The binder covers a patch of helix, the loop that follows it and some neighbouring strand residues on a plasmid stabilization protein from Pseudomonadota. The surface mixes methionines and other nonpolar side chains with threonines and charged groups.

Target, possibly one domain of the protein: MPHLTFAVSAQRDLDRLRRFLLEKNPLAAKRATQAIKMHTSALTTAPEMGRPSDTIAGVRELLVPFGDAGYIVRYGYNERRDEVFILRVWHQKETGY

Starting nanobody: QVQLQESGGGLVQAGGSLRLSCAASGRIDDNYAMGWFRQAPGKEREFVAAINLRSGRINYADSVKGRFTISRDNAKNTVYLQMNSLKPEDTAVYYCAAIELGAGSWSKFYWGQGTQVTVSS

Here is the predicted structure of the unmutated complex.
Amino acid sequence: MPHLTFAVSAQRDLDRLRRFLLEKNPLAAKRATQAIKMHTSALTTAPEMGRPSDTIAGVRELLVPFGDAGYIVRYGYNERRDEVFILRVWHQKETGY
Amino acid sequence: QVQLQESGGGLVQAGGSLRLSCAASGRIDDNYAMGWFRQAPGKEREFVAAINLRSGRINYADSVKGRFTISRDNAKNTVYLQMNSLKPEDTAVYYCAAIELGAGSWSKFYWGQGTQVTVSS
């Protein structure tokens, strides 16, 4: 069974993103979380769907569309253990990532 | 660029079977995974099954493993979901998805419009 694990850093990212959206639009917060969950659920079958990182070996990035922009999911795939680890999640318009 | 059309949904009694089909228009090849998601009223859309057309990898949600089988027609742009031993809990709109496998740009999900499956007790 392939496993999808959210690292602590990704869990904190998701909490940050959800709190930000809840202050502005609770429905958007629910829909954004749903979009991220739905897209990442496919990674166990298609770990190569994300583009390779230019800077970090063994790391890929997936765009989750939402509205006019989207969220970037940074993840790694351990082929031997058949495991996907979600490392970071941020909105495309956020800086510092 | 890719359009998906589901078929095969309907009303069936618990314990029964249905076979869903997803036909793709446009180019579907080894650069895609294809799969099925479902959404029951008032619930989030959830993963059901997928097949990676490049690697041949297949995965199932735990709730359907052993009862549902995903397959593809090697000669056609079509993916199937054979659903056996259906339960009322399987009632949902079933969506086909095609997922580009990344090569250096952002991959896209393509969605069908959904087909209703209703399982009565």

Numbering runs sequentially along each chain, without an antibody scheme. All structures and outcomes here are computed, not measured in an assay. Substitutions are always in the binder, and each mutant is compared with the parent sequence, the best design so far, which changes only where stated.

## Mutant 1

R57 in CDR2 forms a salt bridge with target D82, hydrogen-bonds to Y77 and the T44 backbone, and rests on T45. S107 in CDR3 hydrogen-bonds to the target's M49 backbone. What do R57N and S107I do?

Prediction: The mutant is expected to be a much weaker binder, with no reliable pose. Asparagine cannot form the salt bridge and isoleucine lacks the hydroxyl, so either could contribute.

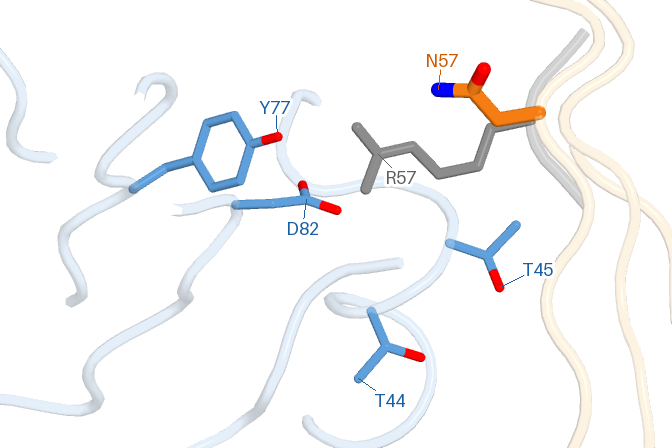
R57N beside target T44, T45, Y77 and D82, with the old side chain gray, the new one orange and the target blue. These views use one predicted model apiece and draw its polar contacts as dashes; a bond that most other predictions lack is treated as absent in the text.

## Mutant 2

R54 in CDR2 pairs with target E48, while W106 in CDR3 lies across target R51, E61, L62, L63 and I72. How do R54K and W106S fare?

Prediction: A weaker binder is expected. K54 only grazes target E48 and S106 only grazes L63, while binder G102 and S107 lose their hydrogen bonds to target M49. Serine probably cannot replace the broad indole ring.

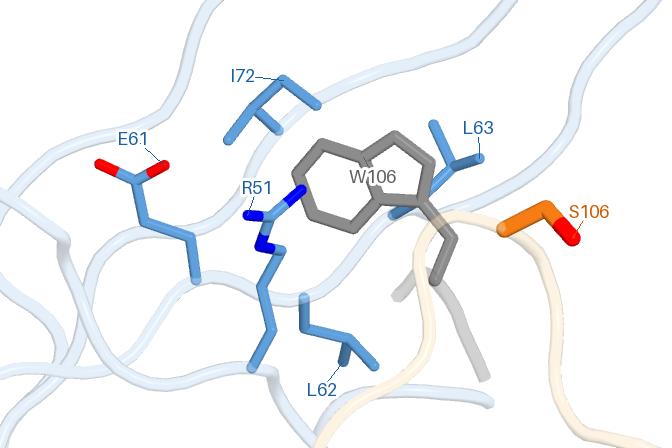
W106S with target R51, E61, L62, L63 and I72.

## Mutant 3

In CDR3, I99 and F109 both touch target M49, and F109 also meets H39 and A42. What follows from I99T and F109Q?

Prediction: This should be a far weaker binder, and the model cannot place it confidently. Both substitutions put polar groups beside a methionine that likely prefers nonpolar neighbours.

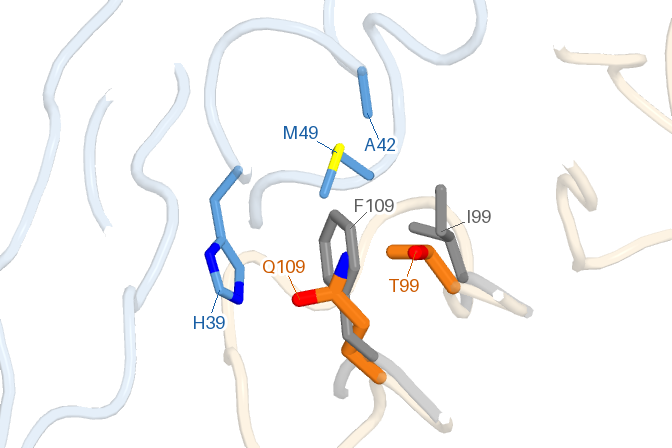
F109Q and I99T laid onto the parent pose, with target H39, A42 and M49.

## Mutant 4

N52 in CDR2 hydrogen-bonds to target E48 and the T45 backbone, and F109 covers target H39, A42 and M49. What happens with N52E and F109D?

Prediction: No dependable pose emerges, and a much weaker binder is expected. E52 may repel target E48, while D109 would bring charge into a largely nonpolar contact.

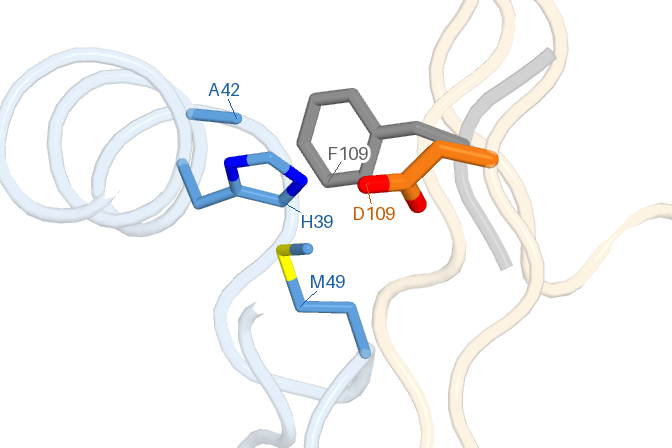
F109D laid onto the parent pose, with target H39, A42 and M49.

## Mutant 5

S105 in CDR3 brushes target R51, and F109 sits against target H39, A42 and M49. What is the effect of S105A and F109Y?

Prediction: The pair is expected to make a far weaker binder. A105 gains target L63, but Y109 keeps only H39, and binder L101 and G102 lose contacts with the target loop. The added hydroxyl may not fit where phenylalanine does.

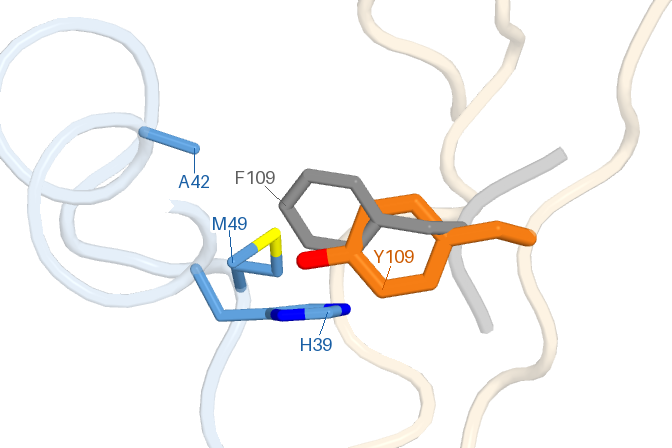
F109Y with target H39, A42 and M49.

## Mutant 6

A33 in CDR1 lightly touches target A46, and S107 bonds to the target's M49 backbone. How do A33P and S107M compare?

Prediction: Expected binding is about unchanged, though the pose shifts. P33 rests on target T45 and A46, while M107 meets H39, M49 and L62 and bonds backbone to backbone with L63. Binder N52 and R54 lose their bonds to target E48, perhaps cancelling the gains.

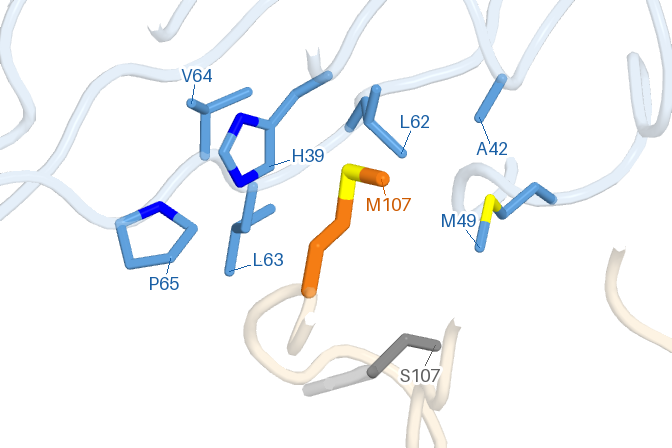
S107M, with the old binder laid onto the new pose, beside target H39, A42, M49, L62, L63, V64 and P65.

## Mutant 7

R57 engages target T44, T45, Y77 and D82, while G102 in CDR3 bonds backbone to backbone with target E48 and M49. What do R57K and G102S bring?

Prediction: This mutant is expected to be a stronger binder and becomes the parent sequence. K57 keeps all of arginine's partners except Y77. S102 retains the E48 bond and lies against target M49, G50 and R51, although binder R54 loses its salt bridge. The added packing may help, but neither substitution is tested alone.

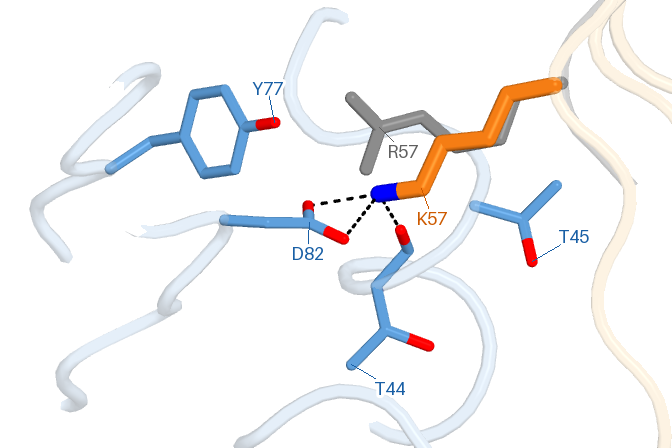
R57K with target T44, T45, Y77 and D82.

## Mutant 8

R54 now only skims target E48, and S107 still bonds to the M49 backbone. Where do R54Q and S107G lead?

Prediction: They are expected to give a weaker binder. Q54 remains peripheral, and G107 bonds to target M49 through its own backbone. Binder S102 loses its E48 bond and R51 contact, and F109 leaves target A42, so glycine may loosen CDR3.

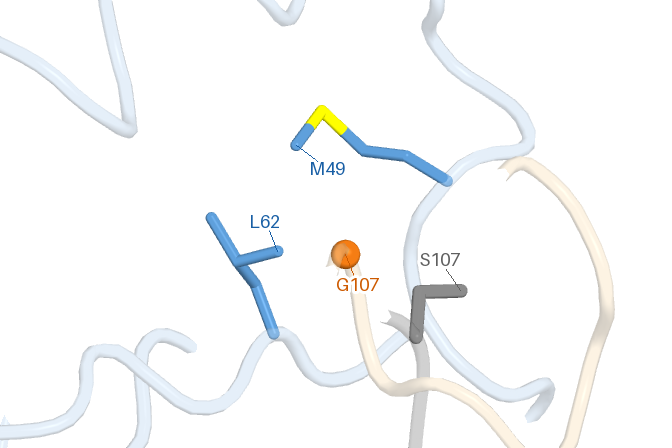
S107G with target M49 and L62.

## Mutant 9

S105 grazes target R51, next to W106 on target R51, E61, L62, L63 and I72. What comes of S105Q and W106S?

Prediction: A far weaker binder is expected. Q105 makes only glancing contacts, and S106 keeps just target L63. Binder R54 regains its salt bridge, which apparently cannot offset the missing ring.

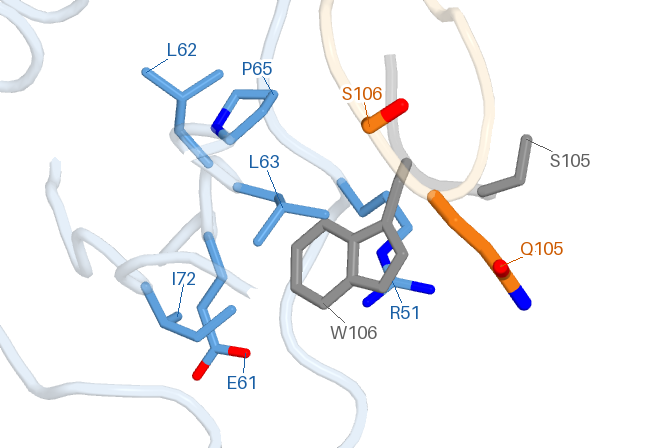
W106S and S105Q with target R51, E61, L62, L63, P65 and I72.

## Mutant 10

S102 follows the target loop from E48 to R51, and S107 bonds to the M49 backbone. How do S102N and S107V perform?

Prediction: The mutant should be a weaker binder. N102 keeps the target E48 bond and adds one to R60, but gives up packing on M49, G50 and R51. V107 meets target H39, M49, L62 and L63. Binder W106 trades target R51 and E61 for V64, G70 and Q92, possibly a poorer seat.

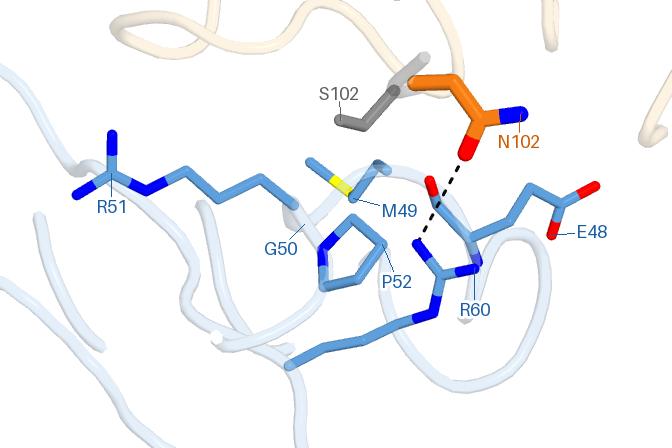
S102N with target E48, M49, G50, R51, P52 and R60.

## Mutant 11

A103 in CDR3 has no steady partner, whereas W106 spans target R51, E61, L62, L63 and I72. What do A103P and W106G change?

Prediction: This is expected to be a weaker binder. P103 picks up target M49, but G106 makes no lasting contact. The proline's gain is probably too small to replace the tryptophan.

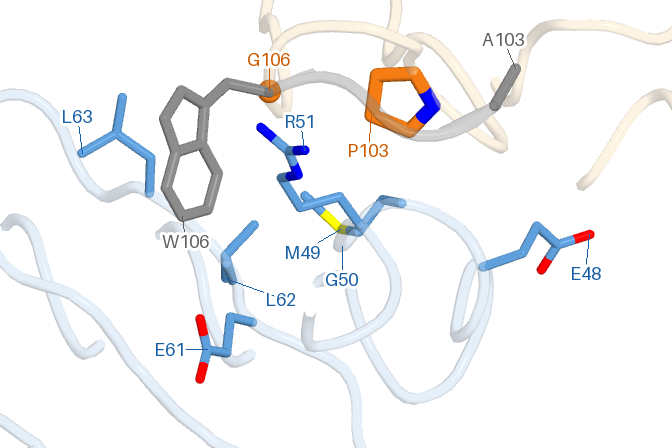
W106G and A103P with target E48, M49, G50, R51, E61, L62 and L63.

## Mutant 12

K57 contacts target T44 and T45 and pairs with D82, while I99 touches target M49. What results from K57E and I99K?

Prediction: The model finds no convincing pose, and a much weaker binder is expected. E57 would face a like charge at target D82, and K99 would put a charge against methionine. Either could be responsible.

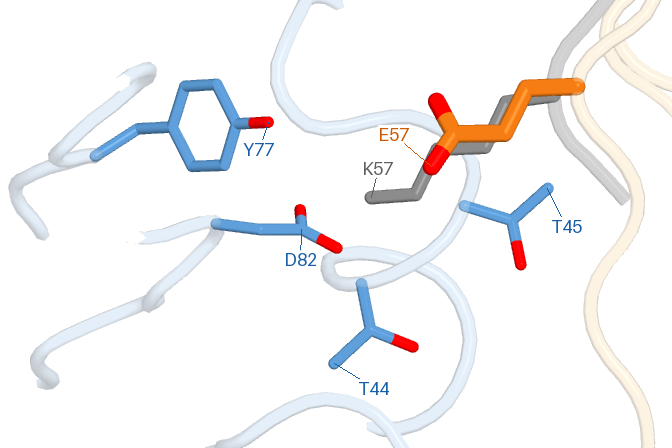
K57E laid onto the parent pose, with target T44, T45, Y77 and D82.

## Mutant 13

R54 grazes target E48, while S102 bonds to that residue's backbone and touches M49, G50 and R51. What about R54A and S102W?

Prediction: The mutant is expected to bind about as well as the parent sequence. A54 stays marginal, and W102 keeps the backbone bond while lying on target G50, R51 and P52. This suggests that position 102 has room for a ring and that R54 adds little here.

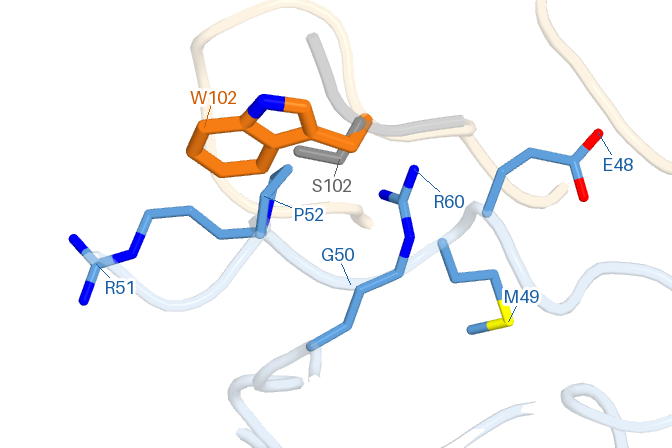
S102W with target E48, M49, G50, R51, P52 and R60.

## Mutant 14

N59 in CDR2 touches target P2 and hydrogen-bonds to T45 and the T44 backbone. F109 covers target H39, A42 and M49. How do N59S and F109S fare?

Prediction: A weaker binder is the expected result. S59 keeps only the T45 bond, and S109 just brushes H39. Both serines seem too short to span the original contacts.

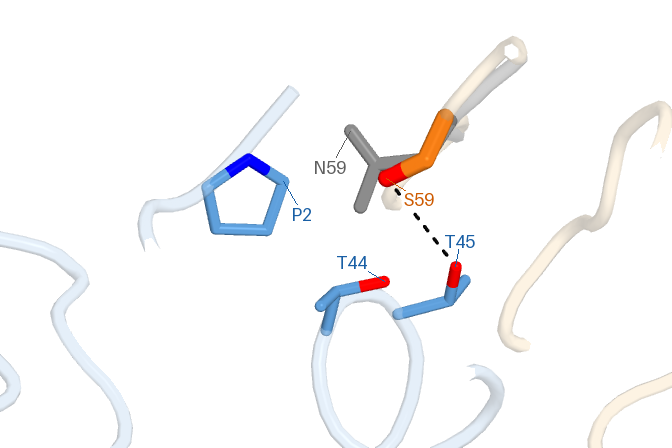
N59S with target P2, T44 and T45.

## Mutant 15

L101 in CDR3 rests on target E48 and M49, beside S102 on the target's E48 to R51 stretch. What do L101F and S102G do?

Prediction: Together they are expected to make a stronger binder, which becomes the parent sequence. F101 covers target A46 as well as E48 and M49. The restored G102 bonds to the M49 backbone, a bond S107 loses, and binder G104 gains one to target R51. The larger ring and flexible neighbour may fit the loop better as a pair.

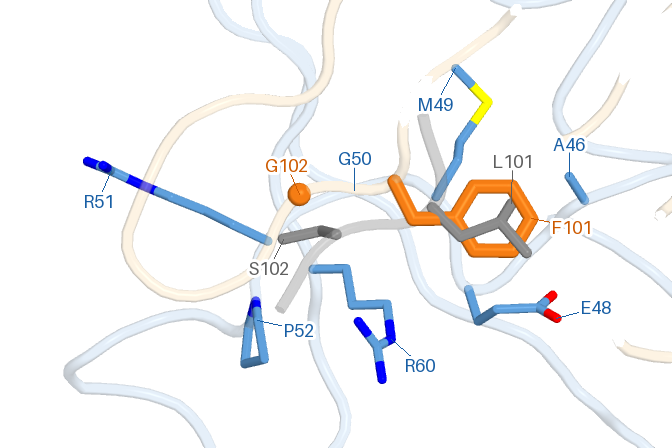
S102G and L101F with target A46, E48, M49, G50, R51, P52 and R60.

## Mutant 16

R54 still skims target E48, and W106 lies on target R51, E61, L62, L63 and I72. How do R54K and W106S behave in this parent sequence?

Prediction: Here a far weaker binder is expected. K54 remains peripheral, and S106 only grazes target L63 and P65. Binder F101 loses target M49 and G104 loses R51, suggesting that tryptophan also steadies the rest of CDR3.

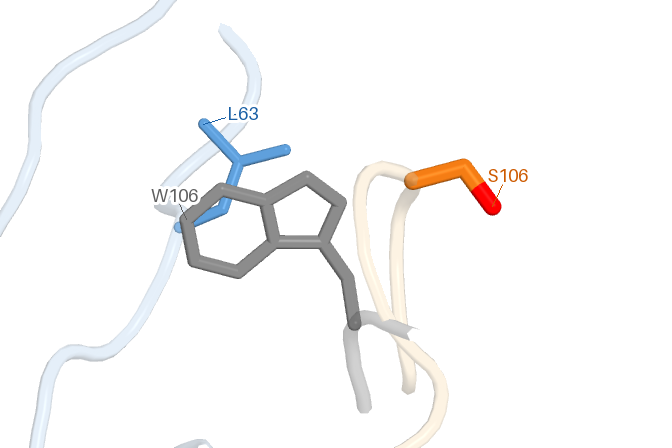
W106S, with the old binder laid onto the new pose, beside target L63.

## Mutant 17

A50 in CDR2 sits against target T45, and N59 engages target P2, T44 and T45. What follows from A50T and N59E?

Prediction: The mutant should be a much weaker binder, and its pose is uncertain. Threonine may crowd target T45, while glutamate cannot donate hydrogen bonds as asparagine does.

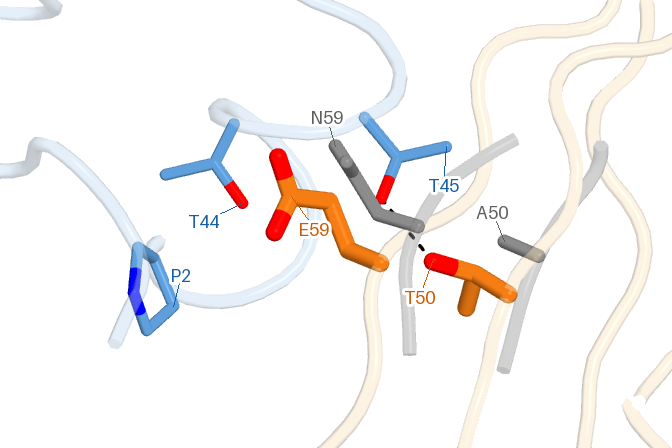
N59E and A50T with target P2, T44 and T45.

## Mutant 18

K57 holds target T44, T45 and D82, and W106 covers target R51, E61, L62, L63 and I72. What is the effect of K57R and W106P?

Prediction: A far weaker binder is expected. R57 keeps target T45 and D82 and swaps the T44 bond for Y77, while P106 touches only L63. Since the starting design accommodates arginine, losing the tryptophan is the likelier cause.

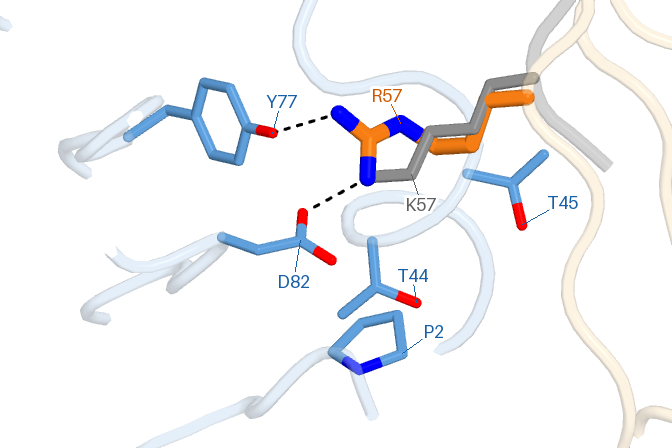
K57R with target P2, T44, T45, Y77 and D82.

## What the predictions favor

The best design is mutant 15, which differs from the start by R57K and L101F. It has a confidently modelled interface and is expected to be a much stronger binder than the starting nanobody.

Final sequence: QVQLQESGGGLVQAGGSLRLSCAASGRIDDNYAMGWFRQAPGKEREFVAAINLRSGKINYADSVKGRFTISRDNAKNTVYLQMNSLKPEDTAVYYCAAIEFGAGSWSKFYWGQGTQVTVSS

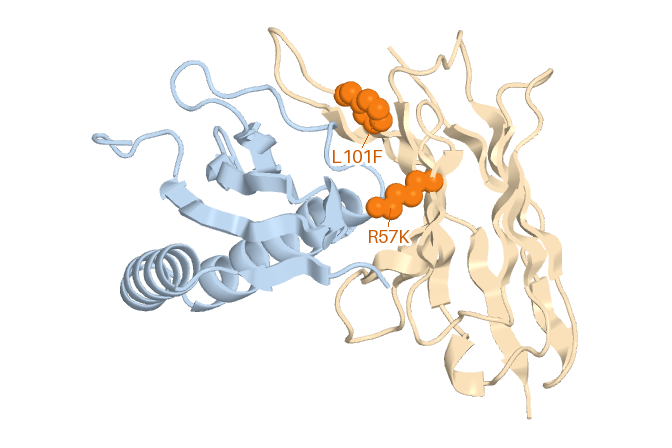
The final complex, with the target pale blue, the binder pale orange and side chains that differ from the start as orange spheres.

Because substitutions come in pairs, single-position preferences are inferences. The predictions favor nonpolar cover around target M49 from binder I99, F101 and F109, and a broad aromatic ring, W106, across target R51, E61, L62, L63 and I72. Every mutant replacing W106 or F109 is expected to be weaker, even with tyrosine at 109.

In CDR2, they favor a positive charge at 57 facing target D82, a small A50 against T45, and neutral hydrogen-bonding amides at 52 and 59. Untested framework residues F37, R45 and W111 cover target M38. Binder positions 54 and 102 appear more tolerant.

The changes to avoid are acidic side chains at binder 52, 57 or 59, polar or charged ones at 99 or 109, and anything small in place of W106.